# A nanobody interface with an AMP-binding enzyme C-terminal domain

The target was an AMP-binding enzyme C-terminal domain-containing protein from Euteleosteomorpha, possibly a single domain of it: MIIRRGENIYPAEIEQFLHTHPKVQEAQVIGVRDERMGEQVCACIRLKEGQDCSREEIRDFCKGQISHFKIPHYVCVCDSYPLTASGRSRRSN

The starting binder was a 126-residue nanobody: QVQLQESGGGLVQAGGSLRLSCAASGSISRILGMGWYRQAPGKEREFVAGIIGYDRINYADSVKGRFTISRDNAKNTVYLQMNSLKPEDTAVYYCAVRKVYNYDDDGGVLRARNYWGQGTQVTVSS

The two are predicted to dock like this:
């Protein structure tokens, strides 16, 4: 749960929406602390093989579909070792 | 850059306990997660436990029920409580911090990588 300006933001809701993006293999939404901007929503995106994606493309996908305050401020491409046992999509290993 | 200071390793008998600590300092903005990996001689570095964001905790199957990860957000410190230690837990344990490393604000995506501590030796004797 991320709290911004007295509002609760639930990462799973945003993650479920981002998984509908045709280029997205996996999304993890987290709060990150910024020295100057406080806590911000970050979407850590694992792209499908051979895909490329910009921050603007992800944010534009969200506009008009989820509330503006839930739209990830940061988009981070996650292409190396995440802090998990598998480091992969939901398919079991 | 982010600096990682690990402590708490040592020699312990099987069945014993150790508590590892890792403090992050310096460039600590936009940390995505913190955790622990380990590497035994001749083996690949393997995931042990991690915290993504503030509250998403993951463990390797081999340590579930024996190890507990926790984080002190005010101190930017991650801990690994290791109970019921076995000889197979013998390894160098590395603190890992995953954080954003670039400043591209012009519509590009941010990139993250793991940053590593120097490692602390844990030796479990039979």
């Amino acid at each position: 749960m991320i709290i911004r300006r007295g509002e609760n933001i639930y990462p799973a809701e945003i993650e479920q929406f981002l998984h509908t993006h045709p280029k997205v293999q996996e999304a993890q939404v987290i709060g990150v602390r910024d020295e100057r901007m406080g806590e911000q929503v970050c979407a850590c995106i694992r792209l499908k093989e051979g895909q490329d994606c910009s921050r603007e493309e992800i944010r534009d996908f969200c506009k008009g579909q989820i509330s503006h305050f839930k739209i990830p401020h940061y988009v981070c491409v996650c292409d190396s070792y995440p802090l998990t046992a598998s480091g992969r999509s939901r398919r079991s290993n | 850059q982010v600096q990682l200071q690990e402590s708490g390793g040592g020699l312990v008998q099987a069945g014993g306990s150790l508590r590892l600590s890792c403090a992050a300092s310096g460039s600590i903005s936009r940390i995505l997660g913190m955790g622990w990996y380990r590497q035994a001689p001749g083996k690949e570095r393997e995931f042990v436990a991690g915290i993504i964001g503030y509250d998403r905790i993951n463990y390797a199957d081999s340590v579930k029920g024996r190890f507990t990860i926790s984080r002190d957000n005010a101190k930017n410190t991650v801990y690994l409580q290791m109970n019921s230690l076995k000889p197979e837990d013998t390894a160098v344990y590395y603190c890992a911090v995953r954080k954003v490393y670039n400043y591209d604000d012009d519509g590009g995506v941010l990139r993250a990588r793991n940053y590593w501590g120097q490692g602390t030796q844990v030796t479990v004797s039979s």

The site spanned the target's strands at Gln28–Arg33 and Tyr74–Cys78, the loop from Asp79 to Ala85, and a patch around Arg55. The binder's CDR1 met target Arg33, CDR2 lay against target Ile30, and CDR3 paired its backbone with target Val75 and Val77. Numbering runs sequentially along each chain and follows no antibody scheme.

All structures and binding changes were predicted by computer, and none was measured experimentally. Each round applied edits to the baseline, the best binder up to that point.

## CDR3 and the strand at target Cys76

In round 1, Ala112Phe was predicted to weaken binding. This CDR3 alanine had only grazed target Cys76, and with phenylalanine the complex could not be modelled reliably. The ring may have been too large to lie against the strand, and the edit was dropped.

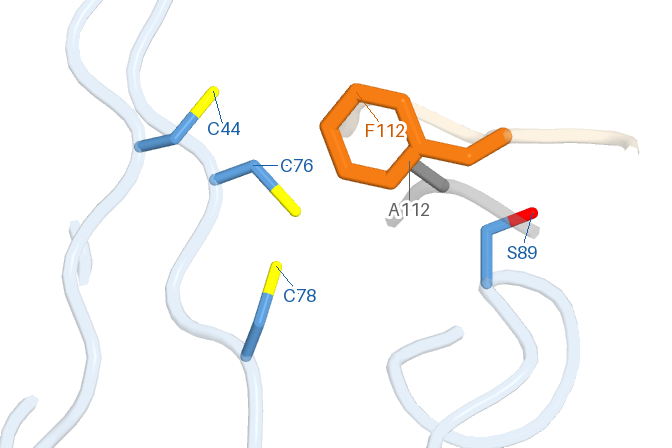
Ala112Phe near target Cys76 and Cys78, with the old side chain gray, the new one orange and target residues blue. These views use one predicted model apiece and draw its polar contacts as dashes; the discussion ignores those that don't recur across predictions.

With Ile51Val/Gly107Asn in round 2, computed binding went up sharply, and the pair entered the baseline. In CDR3, Gly107 had brushed target Ser54 and Arg55, whereas Asn107 packed against target Cys53 and Ser54 and made a backbone hydrogen bond with Arg55. In CDR2, Val51 lost isoleucine's marginal contact with target Leu83. A better anchored CDR3 could explain the gain, although neither edit was tested alone.

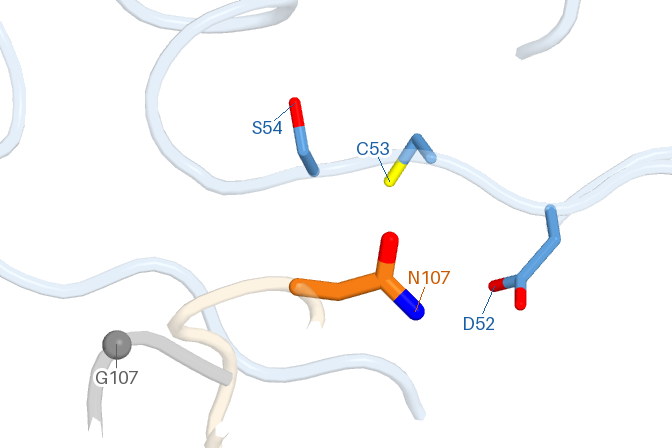
Gly107Asn beside target Asp52, Cys53 and Ser54, with the old binder superposed on the new pose.

Round 3, Leu110Phe, left predicted binding about level and was not kept. Both residues lay against target Cys76 and hydrogen-bonded through the backbone to Val75 and Val77. The ring also reached target Tyr74, with no evident benefit.

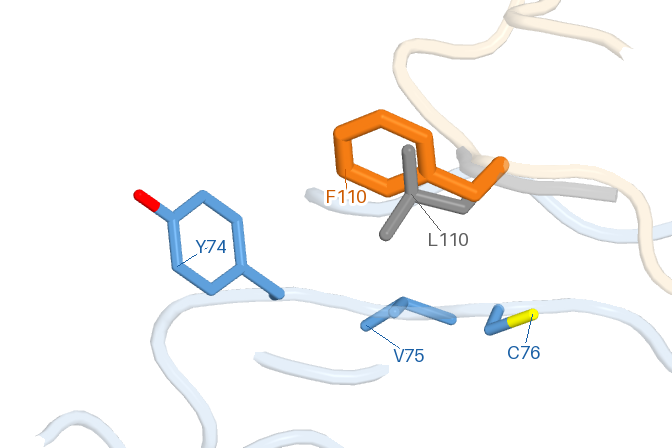
Leu110Phe beside target Tyr74, Val75 and Cys76.

Ala112Tyr/Arg113Gln/Asn114Gln came out far behind in the prediction in round 4, with no dependable pose. In the baseline, Ala112 formed backbone hydrogen bonds with target Val77 and Asp79, Arg113 skimmed target Ser80, and Asn114 bonded to target Ser80 and Tyr81. Another ring at 112 may have disrupted this pairing, but the other edits could also have contributed.

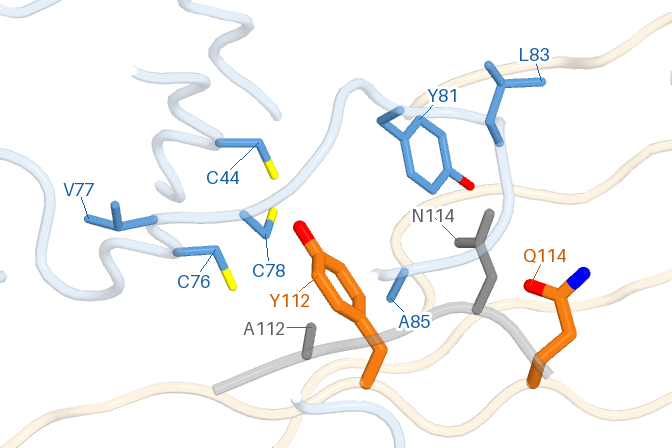
Ala112Tyr and Asn114Gln near target Cys76–Cys78, Tyr81 and Leu83.

## Contacts around target Leu83 and Arg55

Asn58Leu made no appreciable difference to computed binding in round 5 and was set aside. This CDR2 position gave up packing on target Thr84 for a faint contact with Gln28, while binder Ile52 gained packing on target Ile30. The changes may have offset each other.

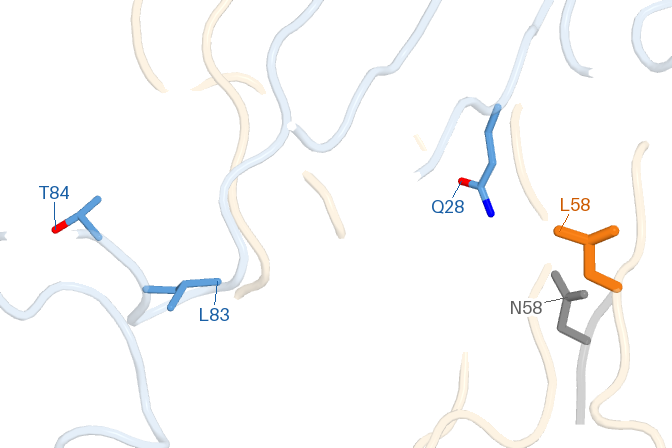
Asn58Leu among target Gln28, Leu83 and Thr84.

Round 6 combined Gly33Leu/Gly108Lys and produced a much poorer predicted binder. Leu33 in CDR1, like the glycine, hardly touched target Leu83, and Lys108 in CDR3 placed a positive charge near target Arg55. The binder shifted, and its Asn107 lost packing on target Cys53 and Ser54. Either crowding or charge repulsion could have been responsible.

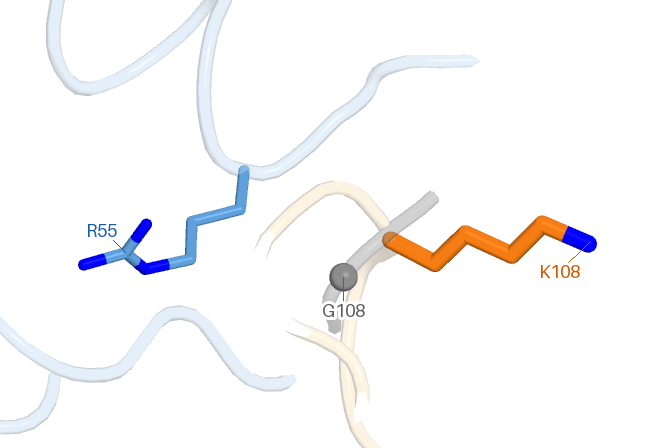
Gly108Lys near target Arg55.

In round 7, Ala112Ile alone sent computed binding steeply down. Alanine's backbone pairing with target Val77 and Asp79 gave way to an uncertain pose. Together with the aromatic variants, this suggested that position 112 had little room for a larger side chain.

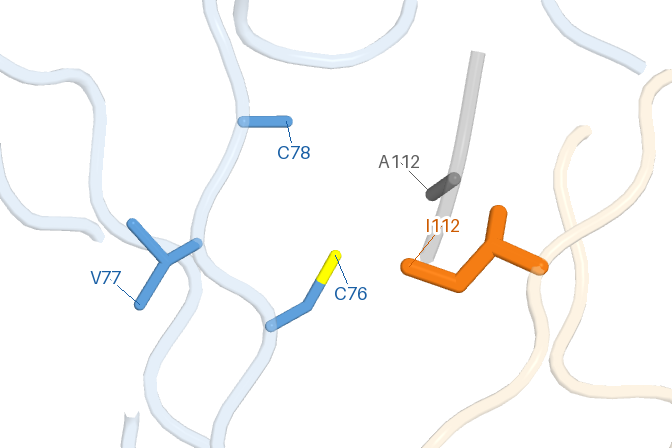
Ala112Ile against target Cys76, Val77 and Cys78.

Tyr54Val/Gly108Asp/Leu110Phe, in round 8, was predicted to bind more tightly and became the baseline. Asp108 formed a salt bridge with target Arg55, which glycine had merely brushed. In a shifted pose, Phe110 packed on target Arg55 and Tyr74 in place of leucine's strand pairing, and CDR1 regained hydrogen bonds to target Arg33. Neither residue at CDR2 position 54 held a steady contact. Since Leu110Phe alone had been neutral, the salt bridge was a plausible, though not isolated, source of the gain.

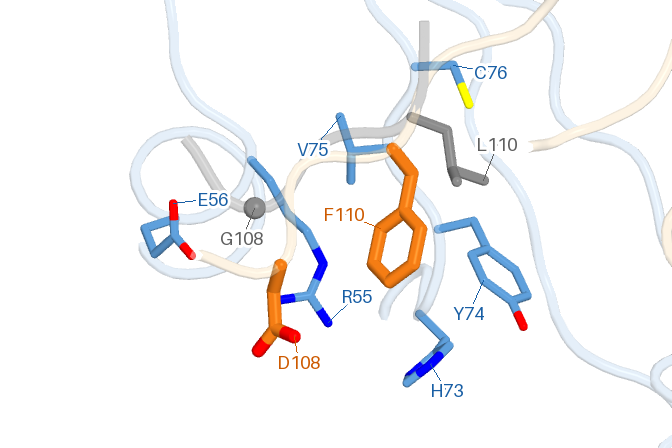
Leu110Phe and Gly108Asp near target Arg55, Glu56 and Tyr74.

Round 9, Gly33Asn, was predicted to weaken binding greatly. Glycine had lain just within reach of target Leu83, and the asparagine variant had no trustworthy pose. The position may have needed glycine's small size or its backbone freedom.

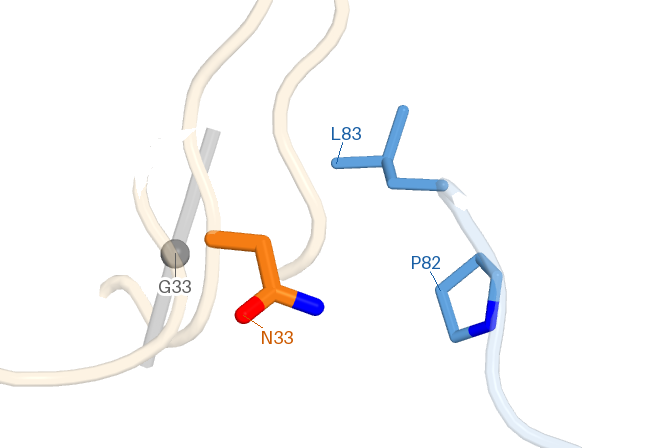
Gly33Asn near target Pro82 and Leu83.

## Polar and aromatic residues in and around CDR3

Tyr59Lys/Arg111Asp fell far behind in the prediction in round 10, and no reliable complex emerged. Tyr59 in CDR2 had only grazed target Ala85, as Arg111 in CDR3 had target Cys76, so the contacts did not explain the loss. The charge reversal at 111, near target Asp79, was one possible cause.

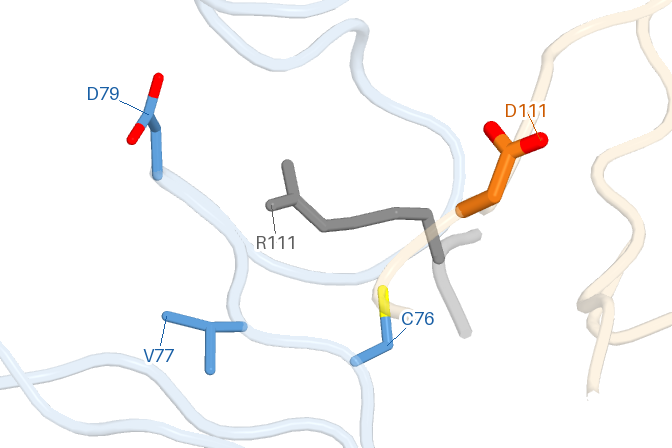
Arg111Asp near target Cys76, Val77 and Asp79.

Computed binding also dropped heavily with Asn107Ser/Arg113Ser in round 11. In this baseline, Asn107 scarcely met target Glu56 and Arg113 had no stable partner. Such sparse contacts could not account for the variant's lack of a convincing pose.

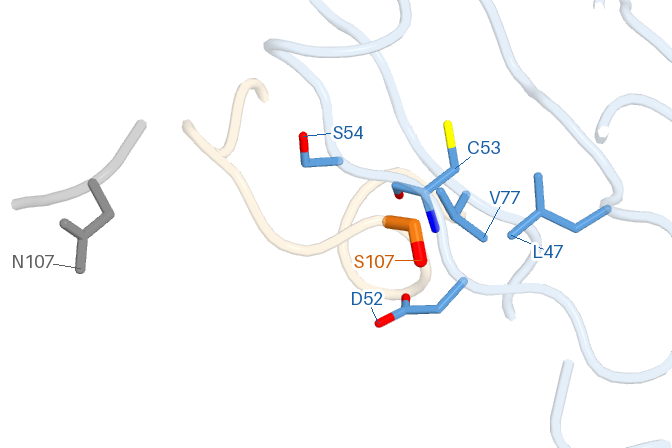
Asn107Ser near target Asp52, Cys53 and Ser54, with the variant superposed on the earlier design's pose.

Phe110Ile gave a poorer predicted binder in round 12. Isoleucine restored backbone pairing with target Val75 and Val77 and packed on Cys76, but lost the ring's contacts with target Arg55 and Tyr74. The binder moved, and CDR1 released target Arg33. Because leucine had earlier matched phenylalanine, the cost may have reflected isoleucine's branching near the backbone more than the missing ring.

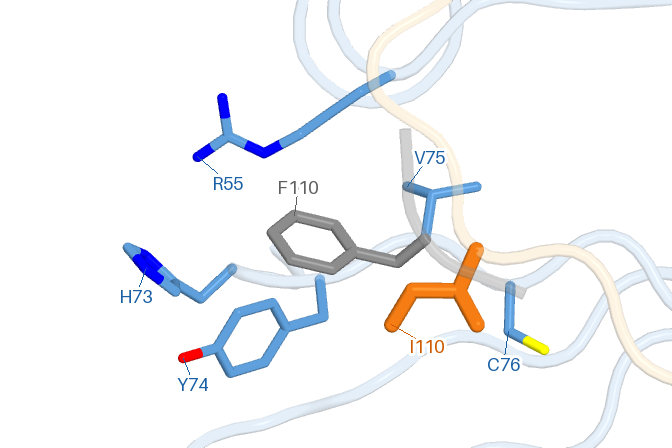
Phe110Ile among target Arg55, Tyr74, Val75 and Cys76.

In round 13, Asn102Asp/Asp108Gly was predicted to bind far more weakly. CDR3 position 102 made no lasting contact in either form. Glycine at 108 removed the salt bridge to target Arg55, and binder Phe110 lost its packing on that arginine. This supported a role for the acidic side chain, although the new charge at 102 may also have mattered.

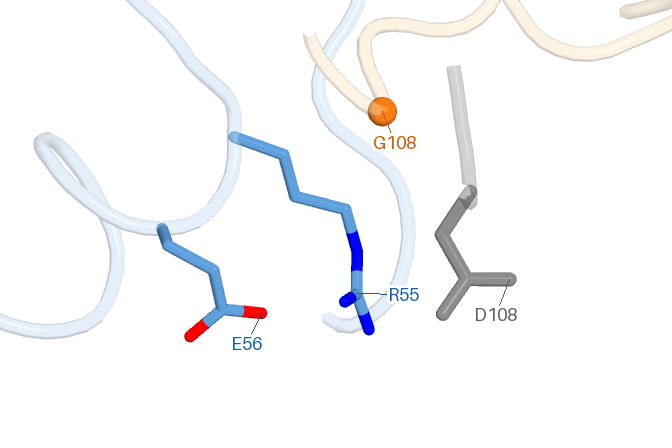
Asp108Gly near target Arg55 and Glu56.

## CDR1 and the ends of CDR3

Round 14, Arg30Gly/Asn107Asp/Asn114Thr, lowered computed binding severely and left the pose unresolved. Arg30 in CDR1 had made a backbone hydrogen bond with target Arg33, a salt bridge with Asp34 and packing with Tyr74. Binder Asn114 had rested on target Tyr81, and Asn107 had lain near target Glu56. Lost side-chain contacts and repulsion between acids were both plausible, but could not be separated.

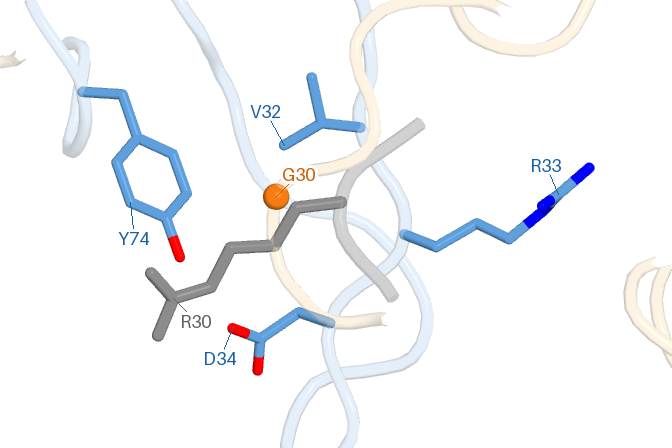
Arg30Gly beside target Arg33, Asp34 and Tyr74.

Leu32Glu/Arg98Trp was a much poorer predicted binder in round 15. Leu32 in CDR1 had packed on target Ile30, Val32, Cys42 and Cys44, whereas glutamate kept only a trace of contact with Val32. At the start of CDR3, Trp98 traded arginine's hydrogen bonds to the target's Ser80 and Tyr81 backbone for packing on Cys44, Cys76 and Cys78, and the pose shifted. A charge probably suited the nonpolar patch badly, though tryptophan's bulk may have added to the loss.

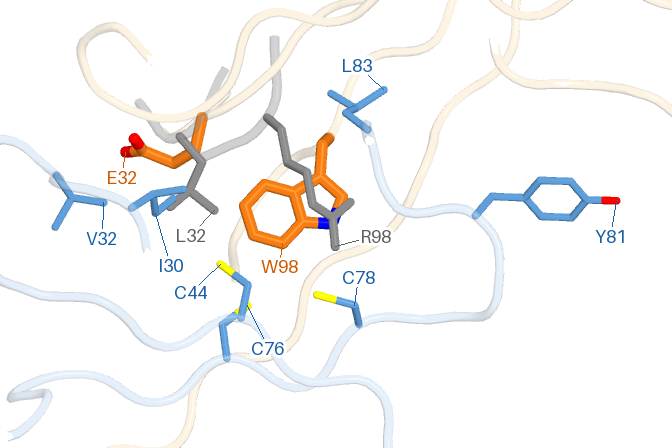
Arg98Trp and Leu32Glu near target Ile30, Val32, Cys44, Cys76 and Cys78.

Computed binding went down with Asn114Trp in round 16. Asparagine had packed on target Tyr81; tryptophan lay on Leu83 instead, and binder Ala112 lost its packing on target Cys76. The large ring may have nudged this part of CDR3 away from the strand.

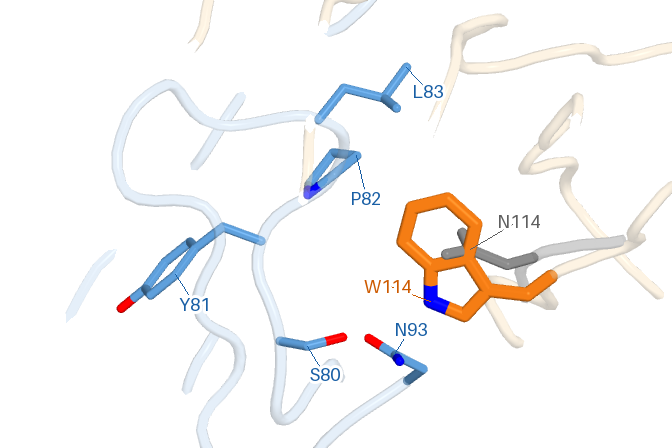
Asn114Trp beside target Tyr81, Pro82 and Leu83.

Arg98Met was predicted to strengthen binding in round 17 and joined the baseline. Methionine gave up arginine's hydrogen bonds to target Ser80 and Tyr81 but packed on Cys78 and Pro82 as well as Leu83. A flexible, uncharged chain appeared to suit this nonpolar surface. As the pose shifted, CDR1 released target Arg33, while binder Val54 packed on target Gly31 and Val32 and made a backbone hydrogen bond with Gly31.

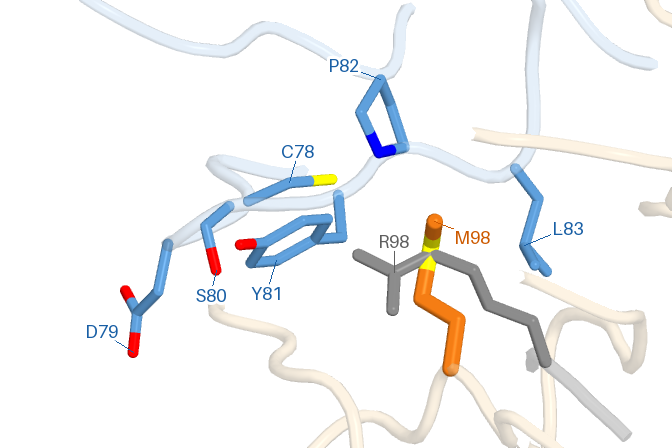
Arg98Met among target Cys78, Pro82 and Leu83.

In round 18, Gly33Asp came out far behind in the prediction. Glycine's light contact with target Leu83 was replaced by a complex that could not be placed with confidence. As with leucine and asparagine, added bulk was a likely problem, here perhaps compounded by charge.

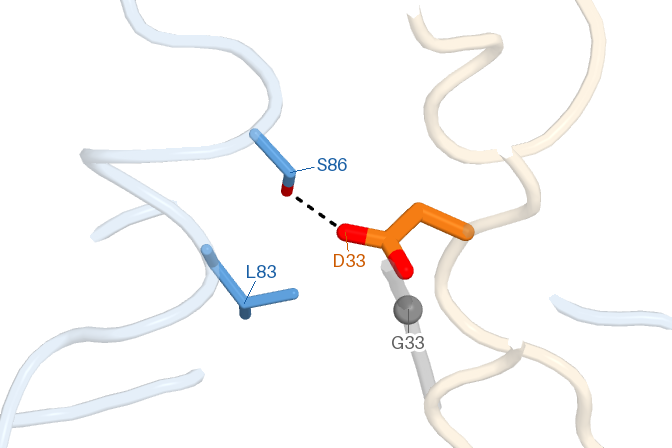
Gly33Asp near target Leu83 and Ser86.

Gly33Ser/Gly50Ala/Asp55Thr was predicted to bind more weakly in round 19. Ser33 only brushed target Pro82 and Leu83, and the two CDR2 edits removed faint contacts with target Leu83 and Met1. In the shifted pose, CDR1 recovered target Arg33, but binder Tyr37 and Val54 lost hydrogen bonds to target Leu83 and Gly31, respectively. Even small additions near Leu83 may have displaced the binder, though no edit was isolated.

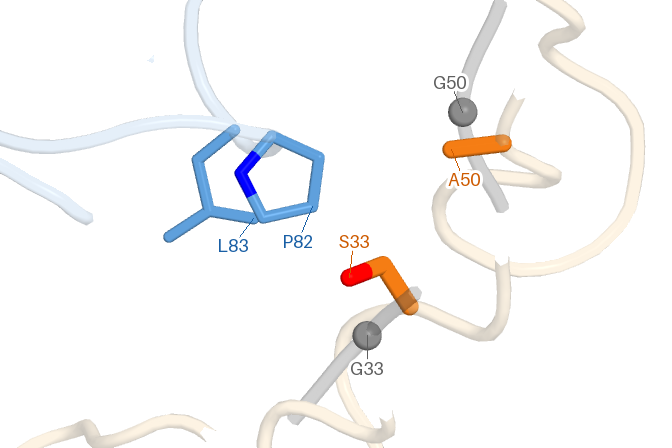
Gly33Ser and Gly50Ala near target Pro82 and Leu83.

## What the predictions favor at this site

The best design was the baseline from round 17, carrying Ile51Val/Tyr54Val/Arg98Met/Gly107Asn/Gly108Asp/Leu110Phe. It was a far better predicted binder than the start, with a confidently modelled interface.

Its sequence was: QVQLQESGGGLVQAGGSLRLSCAASGSISRILGMGWYRQAPGKEREFVAGVIGVDRINYADSVKGRFTISRDNAKNTVYLQMNSLKPEDTAVYYCAVMKVYNYDDDNDVFRARNYWGQGTQVTVSS

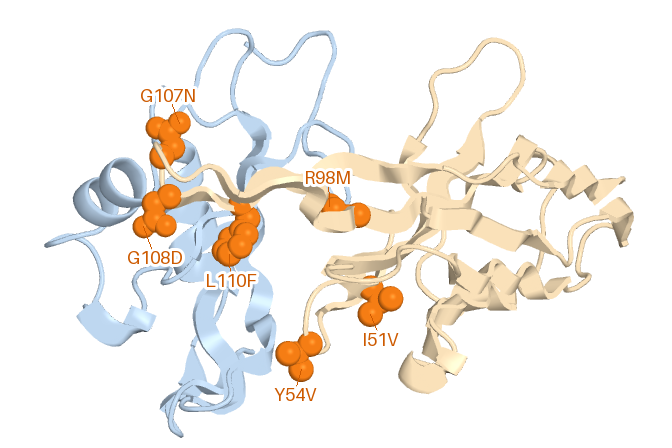
The final complex, with the target pale blue, the binder pale orange and side chains that differ from the start shown as orange spheres.

The predictions favored a CDR3 paired with the target's Val75–Asp79 backbone, with phenylalanine or leucine at binder position 110 and a small alanine at 112. They favored methionine at 98 against target Cys78, Pro82 and Leu83 and, on evidence from combined edits, asparagine at 107 and aspartate at 108 beside target Arg55. In the final model, binder Arg111 and Arg113 formed salt bridges with target Asp52 and Asp79. Binder Tyr37, Phe47 and Asn114 held the target's Tyr81–Ala85 loop, Ile52 and Val54 covered its Gln28–Arg33 strand, and Arg56 paired with target Glu15.

The predictions argued against replacing binder Gly33, enlarging Ala112, and placing isoleucine at 110 or tryptophan at 114. Less certainly, they disfavored a charge at binder position 32 and a positive side chain facing target Arg55.